Scientist: The target is a bacterial HTH arsR-type domain-containing protein: MKAAARKIGSVAGDLMPLDQLREAAERLKCTAHPHRLRIIEILFQGNFSVDEIASLCGLSQPATSGHLRLMEAKGLLKSQRAGRAVYYSVAAPQLKGIIDCVHALVSEI

The starting binder is a nanobody, numbered sequentially along its chain: QVQLVESGGGLVQAGGSLRLSCAASRRTSSINAMAWFRQAPGKEREFVAKIIWAIDFTTYGDSVKGRFTISRDNAEYLVYLQMDSLKPEDTAVYYCAAQLRWTGDDPGPIEFYWGQGTQVTVSS

Predicted complex (target, then binder):
Amino acid sequence: MKAAARKIGSVAGDLMPLDQLREAAERLKCTAHPHRLRIIEILFQGNFSVDEIASLCGLSQPATSGHLRLMEAKGLLKSQRAGRAVYYSVAAPQLKGIIDCVHALVSEI
Amino acid sequence: QVQLVESGGGLVQAGGSLRLSCAASRRTSSINAMAWFRQAPGKEREFVAKIIWAIDFTTYGDSVKGRFTISRDNAEYLVYLQMDSLKPEDTAVYYCAAQLRWTGDDPGPIEFYWGQGTQVTVSS
Repeated sequence: MKAAARKIGSVAGDLMPLDQLREAAERLKCTAHPHRLRIIEILFQGNFSVDEIASLCGLSQPATSGHLRLMEAKGLLKSQRAGRAVYYSVAAPQLKGIIDCVHALVSEI
Repeated sequence: QVQLVESGGGLVQAGGSLRLSCAASRRTSSINAMAWFRQAPGKEREFVAKIIWAIDFTTYGDSVKGRFTISRDNAEYLVYLQMDSLKPEDTAVYYCAAQLRWTGDDPGPIEFYWGQGTQVTVSS
């Protein structure tokens, strides 16, 4: 009786609209790459220039810049110029939760 | 916002070694990087070495690669510069420098704060 009188929508009221899920999926796809996950891990440790990120990841500067620009375009990172260098930082703090989930998944293997 | 105190400078013969230390007084901001620079009389300030604090990642100027080593004591907020195979060309005032961490919500200038310097003299 009274459970049926509660709208199913109130139990499912936390469901996101599908168009928001589509945008979230695009941002999540951006994180689904080993180098981009490593870049996110690095950027939670401090502020790094493109050259420093490239060295830490063992990547060329063009490949590193390509990853960084893609993640910035998706709103995950942001950049700031300082002198002749461009520095990146995390713009979406929710990425910490993604990194934690990734670490938890692989530690069960 | 950070105070830096260098020590360990002095006179040493060519081929010798010297270890510089720098203590950073933490205030309200986390340190992103610590670095050493040097300036010989009549020359521009030259980058020597940098360490990214959180991950112990180091970079070196070309003139000191293989001879100098930067390291840190994370717990004591100390940074060191081990200088081996010293040459007269290494004679300079050595400055400790700190770059504070930028959080993105308050992106101040990404510049170094400077210590007062310590003299290193390498005799022939």

Where do they meet?

Colleague: The binder's CDR2 covers the target's helical residues Gln45, Glu52, Ser55 and Leu56, along with loop residue Phe48. CDR1 reaches the target's neighbouring Asn47, and CDR3 lies along its strands, around Lys78, Gln80 and Tyr87. All structures and outcomes here are computed, not measured in an assay.

Scientist: Would the binder's Arg101 to Tyr and Ile110 to Trp, both in CDR3, hurt its grip?

Colleague: Yes, predicted binding weakens. Arg101 hydrogen-bonds to the target's Phe44 backbone and rests against Gly46, while Ile110 sits on the target's Ala82 and Tyr87. The variant has no reliable placement. Bulky rings may fit poorly, but neither mutation can be singled out.

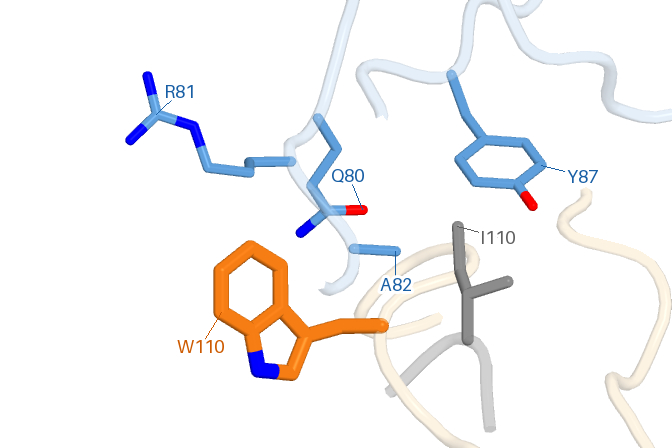
Binder Ile110 to Trp near target Gln80, Ala82 and Tyr87, with the old side chain gray, the new one orange and target residues blue. Only one of the repeated predictions is pictured each time, with dashes for its possible hydrogen bonds; the text counts only contacts that most of the models share.

Scientist: Good or bad for binding: Asn32 to Ser in CDR1?

Colleague: Bad, in the prediction. The binder's Asn32 nestles against the target's Asn47 and hydrogen-bonds to its backbone. With serine, the docking becomes uncertain, perhaps because the shorter side chain cannot reach that partner.

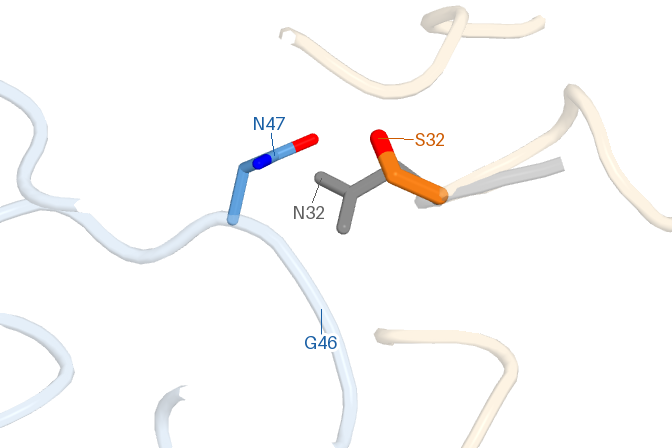
Binder Asn32 to Ser, laid onto the earlier pose, near target Gly46 and Asn47.

Scientist: Where do Lys50 to Ser and Phe57 to Tyr, together in CDR2, leave us relative to the running best?

Colleague: Behind it, as modelled. The binder's Lys50 forms a salt bridge with the target's Glu52, and its Phe57 lies across the target's Glu52, Ser55 and Leu56. No dependable pose emerges. Serine cannot supply that charge, though tyrosine's added hydroxyl could also matter.

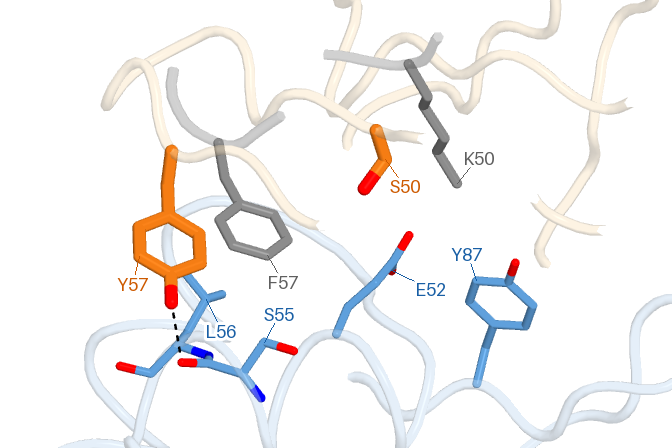
Binder Lys50 to Ser and Phe57 to Tyr near target Glu52, Ser55, Leu56 and Tyr87.

Scientist: Is the variant pairing Phe57 to Tyr with Arg101 to Lys a stronger binder?

Colleague: No, it is predicted to be weaker. This alters both the ring on the target's helix and the hydrogen-bond donor to its Phe44 backbone. Both swaps are conservative, yet the binder's position becomes unclear, and this round cannot separate them.

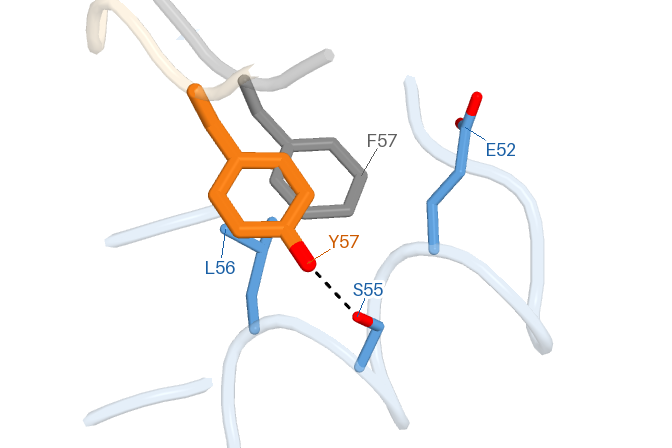
Binder Phe57 to Tyr near target Glu52, Ser55 and Leu56.

Scientist: Would Arg101 to Lys alone hurt?

Colleague: Yes, it should weaken binding. Arginine's contacts with the target's Phe44 and Gly46 give way to an uncertain pose, so keeping the positive charge is not enough. This mutation could also account for the previous round, leaving the effect of tyrosine at binder position 57 unresolved.

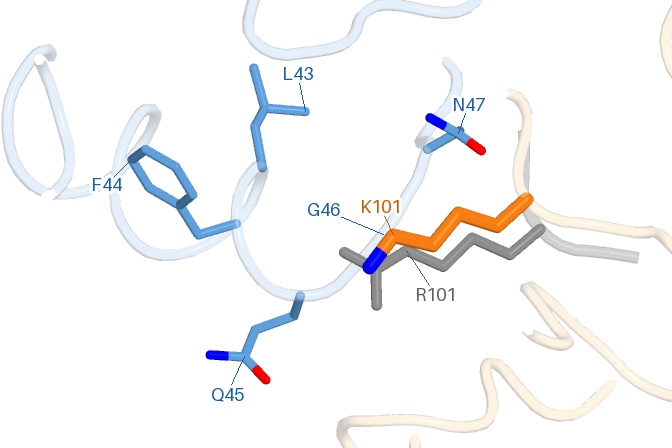
Binder Arg101 to Lys near target Phe44, Gly46 and Asn47.

Scientist: Is Phe57 to Leu good or bad?

Colleague: The prediction says bad, again without a trustworthy pose. Leucine is hydrophobic too, but probably cannot cover the target's Glu52, Ser55 and Leu56 as the broad, flat ring does. The starting design remains the running best.

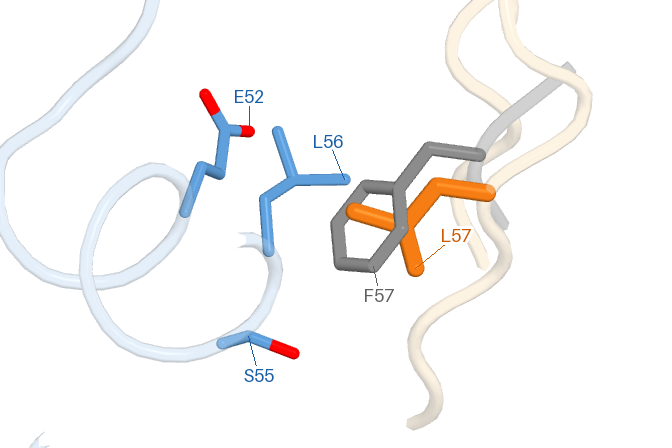
Binder Phe57 to Leu near target Glu52, Ser55 and Leu56.

Scientist: Where does Ile52 to His in CDR2, with Gly104 to Ala in CDR3, stand?

Colleague: Far ahead in predicted binding, and both mutations enter the running best. Ile52 only packs against the target's Phe48. Histidine keeps that contact, and also touches and hydrogen-bonds to the target's Glu52. Meanwhile, Gly104's backbone bond to the target's Lys78 gives way to Ala104 grazing Lys78, Val90 and Ala91. Elsewhere, the binder's Gln99 meets the target's Tyr87, and its Ile110 gains packing and a backbone hydrogen bond with the target's Gln80. A polar ring plausibly suits a spot between an aromatic and an acid, but the credit belongs to the pair.

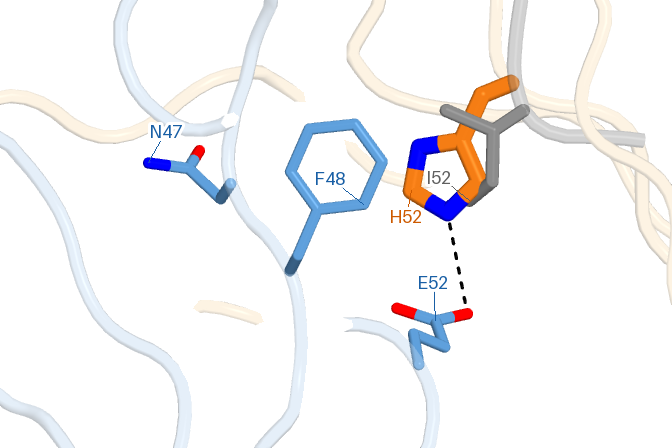
Binder Ile52 to His near target Asn47, Phe48 and Glu52.

Scientist: Does His52 to Lys make a stronger binder?

Colleague: No, it is expected to bind about as well, so histidine stays. Lysine still lies against the target's Phe48, forms a salt bridge with Glu52 and hydrogen-bonds to the Asn47 backbone. The binder's Trp102 and Ala104 gain contacts, but its Gln99 leaves the target's Tyr87 and its Ile110 loses the bond to Gln80. These changes may cancel out.

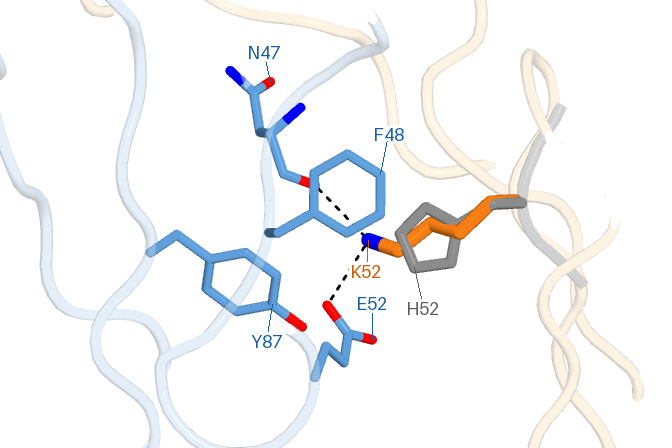
Binder His52 to Lys near target Asn47, Phe48, Glu52 and Tyr87.

Scientist: Would Glu111 to Lys in CDR3 loosen the grip?

Colleague: No, it improves predicted binding and joins the running best. Neither side chain touches the target consistently. However, the binder's Trp102 gains a backbone hydrogen bond to the target's Ser89, and its Ala104 settles against the target's Lys78 and Ala91. The charge reversal may help seat the loop indirectly.

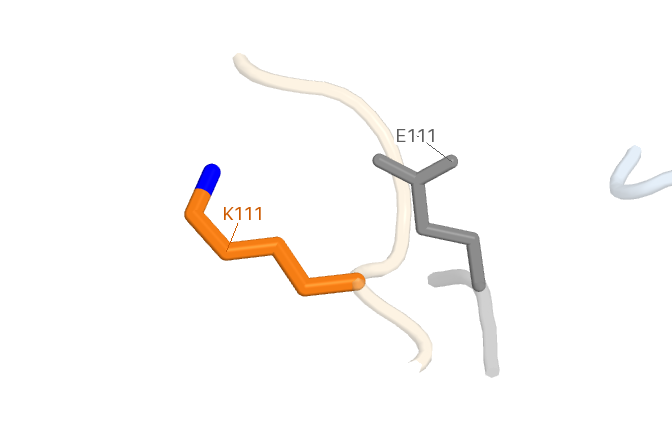
Binder Glu111 to Lys, with the old binder laid onto the new pose and no target residue close enough to draw.

Scientist: Good or bad: Thr59 to Val in CDR2?

Colleague: Neither, as computed, so it is not kept. Threonine has no lasting contact, while valine touches the target's Glu52. A small nonpolar group beside an acidic side chain apparently adds little.

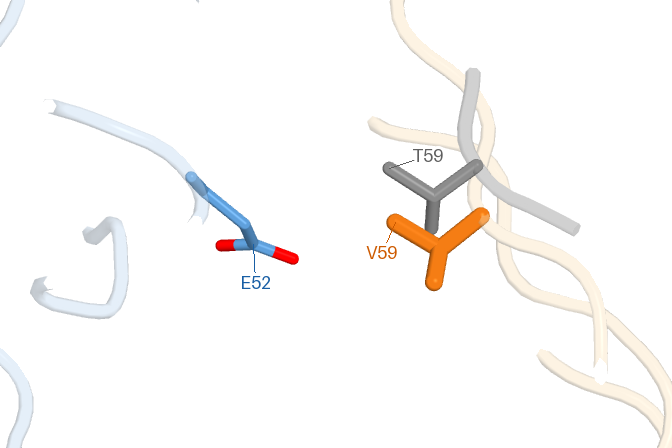
Binder Thr59 to Val near target Glu52.

Scientist: How does Asp56 to Pro, also in CDR2, compare with the running best?

Colleague: About level in the prediction, so aspartate stays. Neither residue engages the target steadily. The binder's neighbouring Ile55 loses touch with the target's Leu56, possibly because proline constrains the backbone, but at no clear cost.

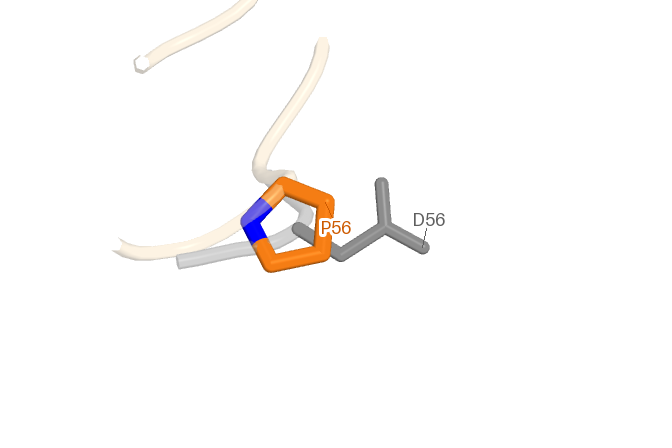
Binder Asp56 to Pro, with no target residue close enough to draw.

Scientist: Is Ala54 to Ser, in the same loop, any stronger?

Colleague: No, modelled binding is about the same, and alanine stays. Its methyl group rests on the target's Gln45, which serine only brushes. That contact seems to contribute little.

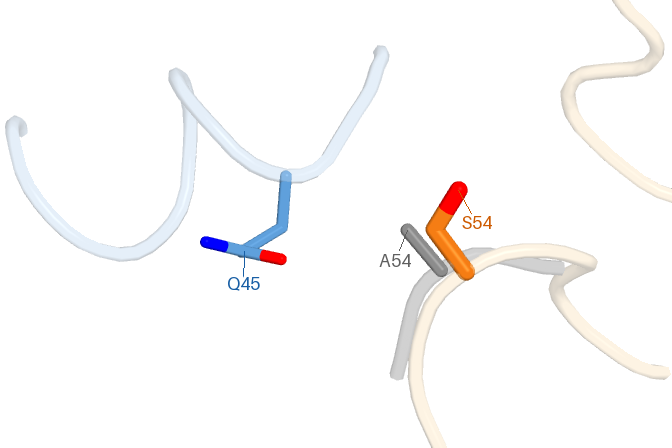
Binder Ala54 to Ser near target Gln45.

Scientist: Would Asn32 to Leu hurt the binder's hold?

Colleague: Yes, the predicted loss is large, and no convincing pose remains. Leucine is close to asparagine in size, but its side chain cannot hydrogen-bond to the target's Asn47 backbone. Taken with serine, this suggests the position needs both reach and polarity.

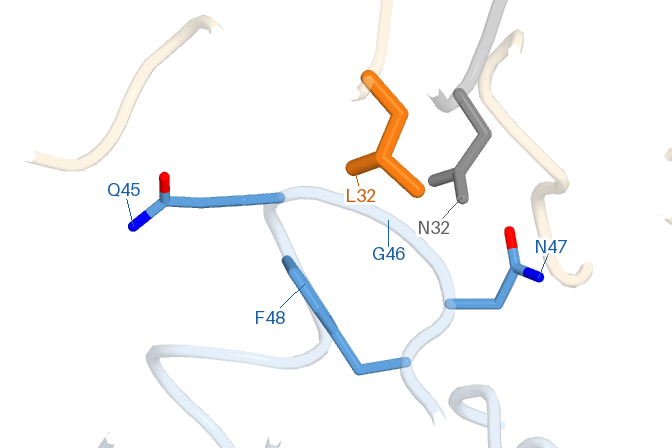
Binder Asn32 to Leu near target Gly46, Asn47 and Phe48.

Scientist: Good or bad: Lys50 to Arg, with Pro109 to Phe in CDR3?

Colleague: Very bad, by the prediction. Arginine keeps the salt bridge to the target's Glu52 and the hydrogen bond that lysine now makes to Tyr87. Phenylalanine, like proline, just skims the target's Gln80. Elsewhere, the binder's Trp102 trades the target's Lys78 for Tyr87, while binder Ile55 and Gln99 lose target Leu56 and Tyr87, respectively. Extra bulk or the loss of proline's rigidity may shift the loops, but the mutated residues' own contacts don't explain the drop.

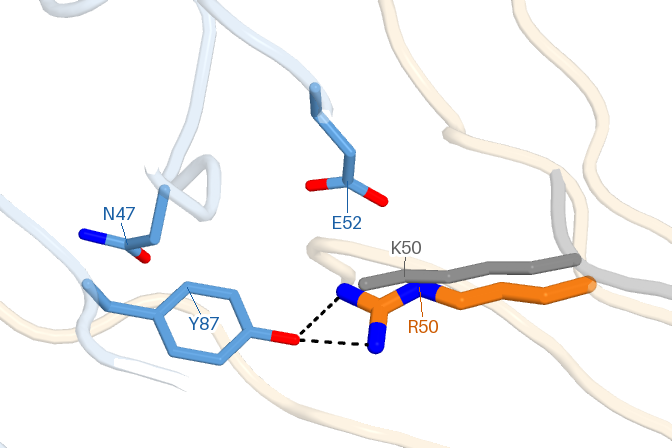
Binder Lys50 to Arg near target Asn47, Glu52 and Tyr87.

Scientist: Where does Arg101 to Ile stand against the running best?

Colleague: Ahead in computed binding, so it is carried forward. Arginine's bond to the target's Phe44 backbone and its contact with Gly46 disappear, and isoleucine merely grazes Asn47. The contacts don't explain the gain. A compact, branched residue might steady CDR3 in a way lysine or tyrosine would not, although those two appear only in variants of the starting design.

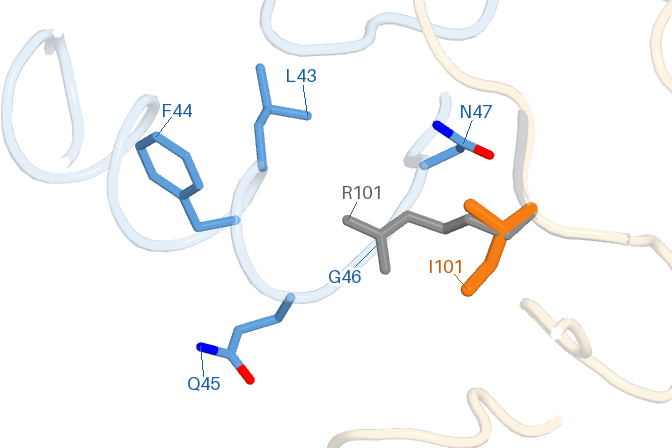
Binder Arg101 to Ile near target Phe44, Gly46 and Asn47.

Scientist: Does Phe57 to Ile bind more strongly?

Colleague: No, it is expected to be weaker. Isoleucine retains the target's Leu56 but loses Glu52 and Ser55, and the binder's Ile55 also slips off Leu56. As with leucine, a smaller aliphatic side chain seems unable to span this helix face.

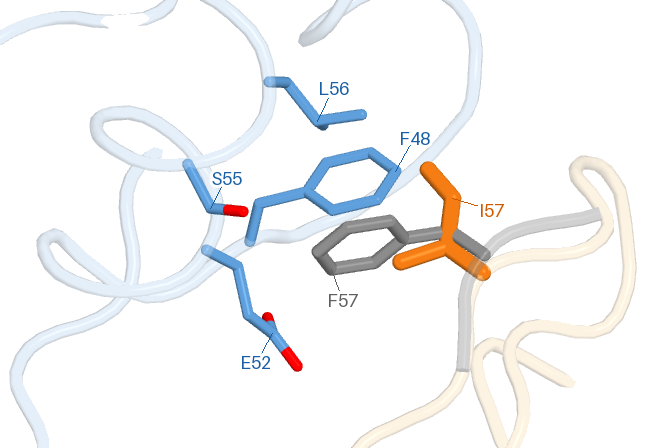
Binder Phe57 to Ile near target Glu52, Ser55 and Leu56.

Scientist: Would Ile110 to Glu hurt?

Colleague: Yes, predicted binding falls sharply. Isoleucine packs against the target's Gln80, Ala82 and Tyr87, with a backbone hydrogen bond to Gln80. Glutamate holds none of these. The binder's Trp102 picks up contacts with Gln80 and Tyr87, but its Lys50 and Gln99 lose Tyr87, and its Ile55 loses the target's Leu56. A charge is probably unwelcome on this largely nonpolar patch.

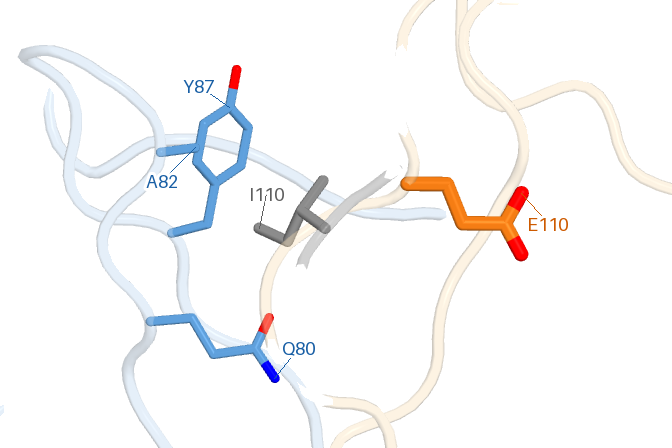
Binder Ile110 to Glu near target Gln80, Ala82 and Tyr87.

Scientist: Which design is best overall?

Colleague: The one carrying Ile52 to His, Arg101 to Ile, Gly104 to Ala and Glu111 to Lys. It is predicted to bind far better than the start, with a confidently modelled interface.

Its sequence is: QVQLVESGGGLVQAGGSLRLSCAASRRTSSINAMAWFRQAPGKEREFVAKIHWAIDFTTYGDSVKGRFTISRDNAEYLVYLQMDSLKPEDTAVYYCAAQLIWTADDPGPIKFYWGQGTQVTVSS

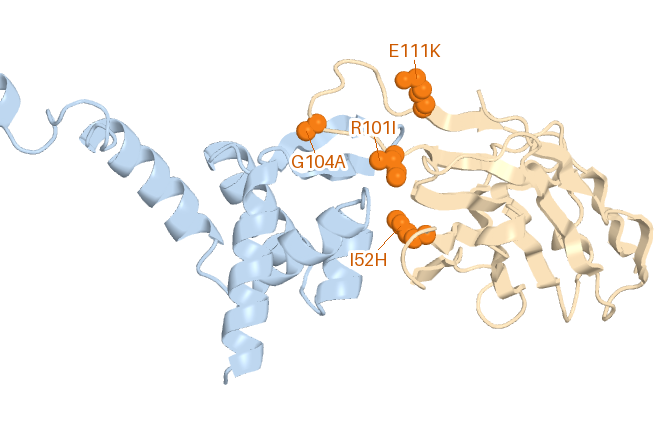
The final complex, with the target pale blue, the binder pale orange and side chains that differ from the start as orange spheres.

Scientist: So what does this target want from a binder?

Colleague: Around the target's loop and helices, the predictions favor asparagine at binder position 32 for the Asn47 backbone, and phenylalanine at 57 across the helix face, beside a hydrophobic Ile55. The target's Glu52 is served by the binder's Lys50 and a hydrogen-bond donor at binder position 52, either histidine or lysine.

Along the target's strands, they favor the binder's hydrophobic Ile110 on Ala82 and Tyr87. The binder's Trp102, never varied, spreads over this surface, and backbone hydrogen bonds from binder residues 102, 104, 108 and 110 tie CDR3 to the target. Ile101 and Lys111 appear to help indirectly, while binder positions 54, 56 and 59 tolerate their substitutions without gain.

In the binder, the predictions argue against serine or leucine at 32, smaller aliphatic residues at 57, lysine at 101, glutamate at 110, and Arg50 combined with Phe109.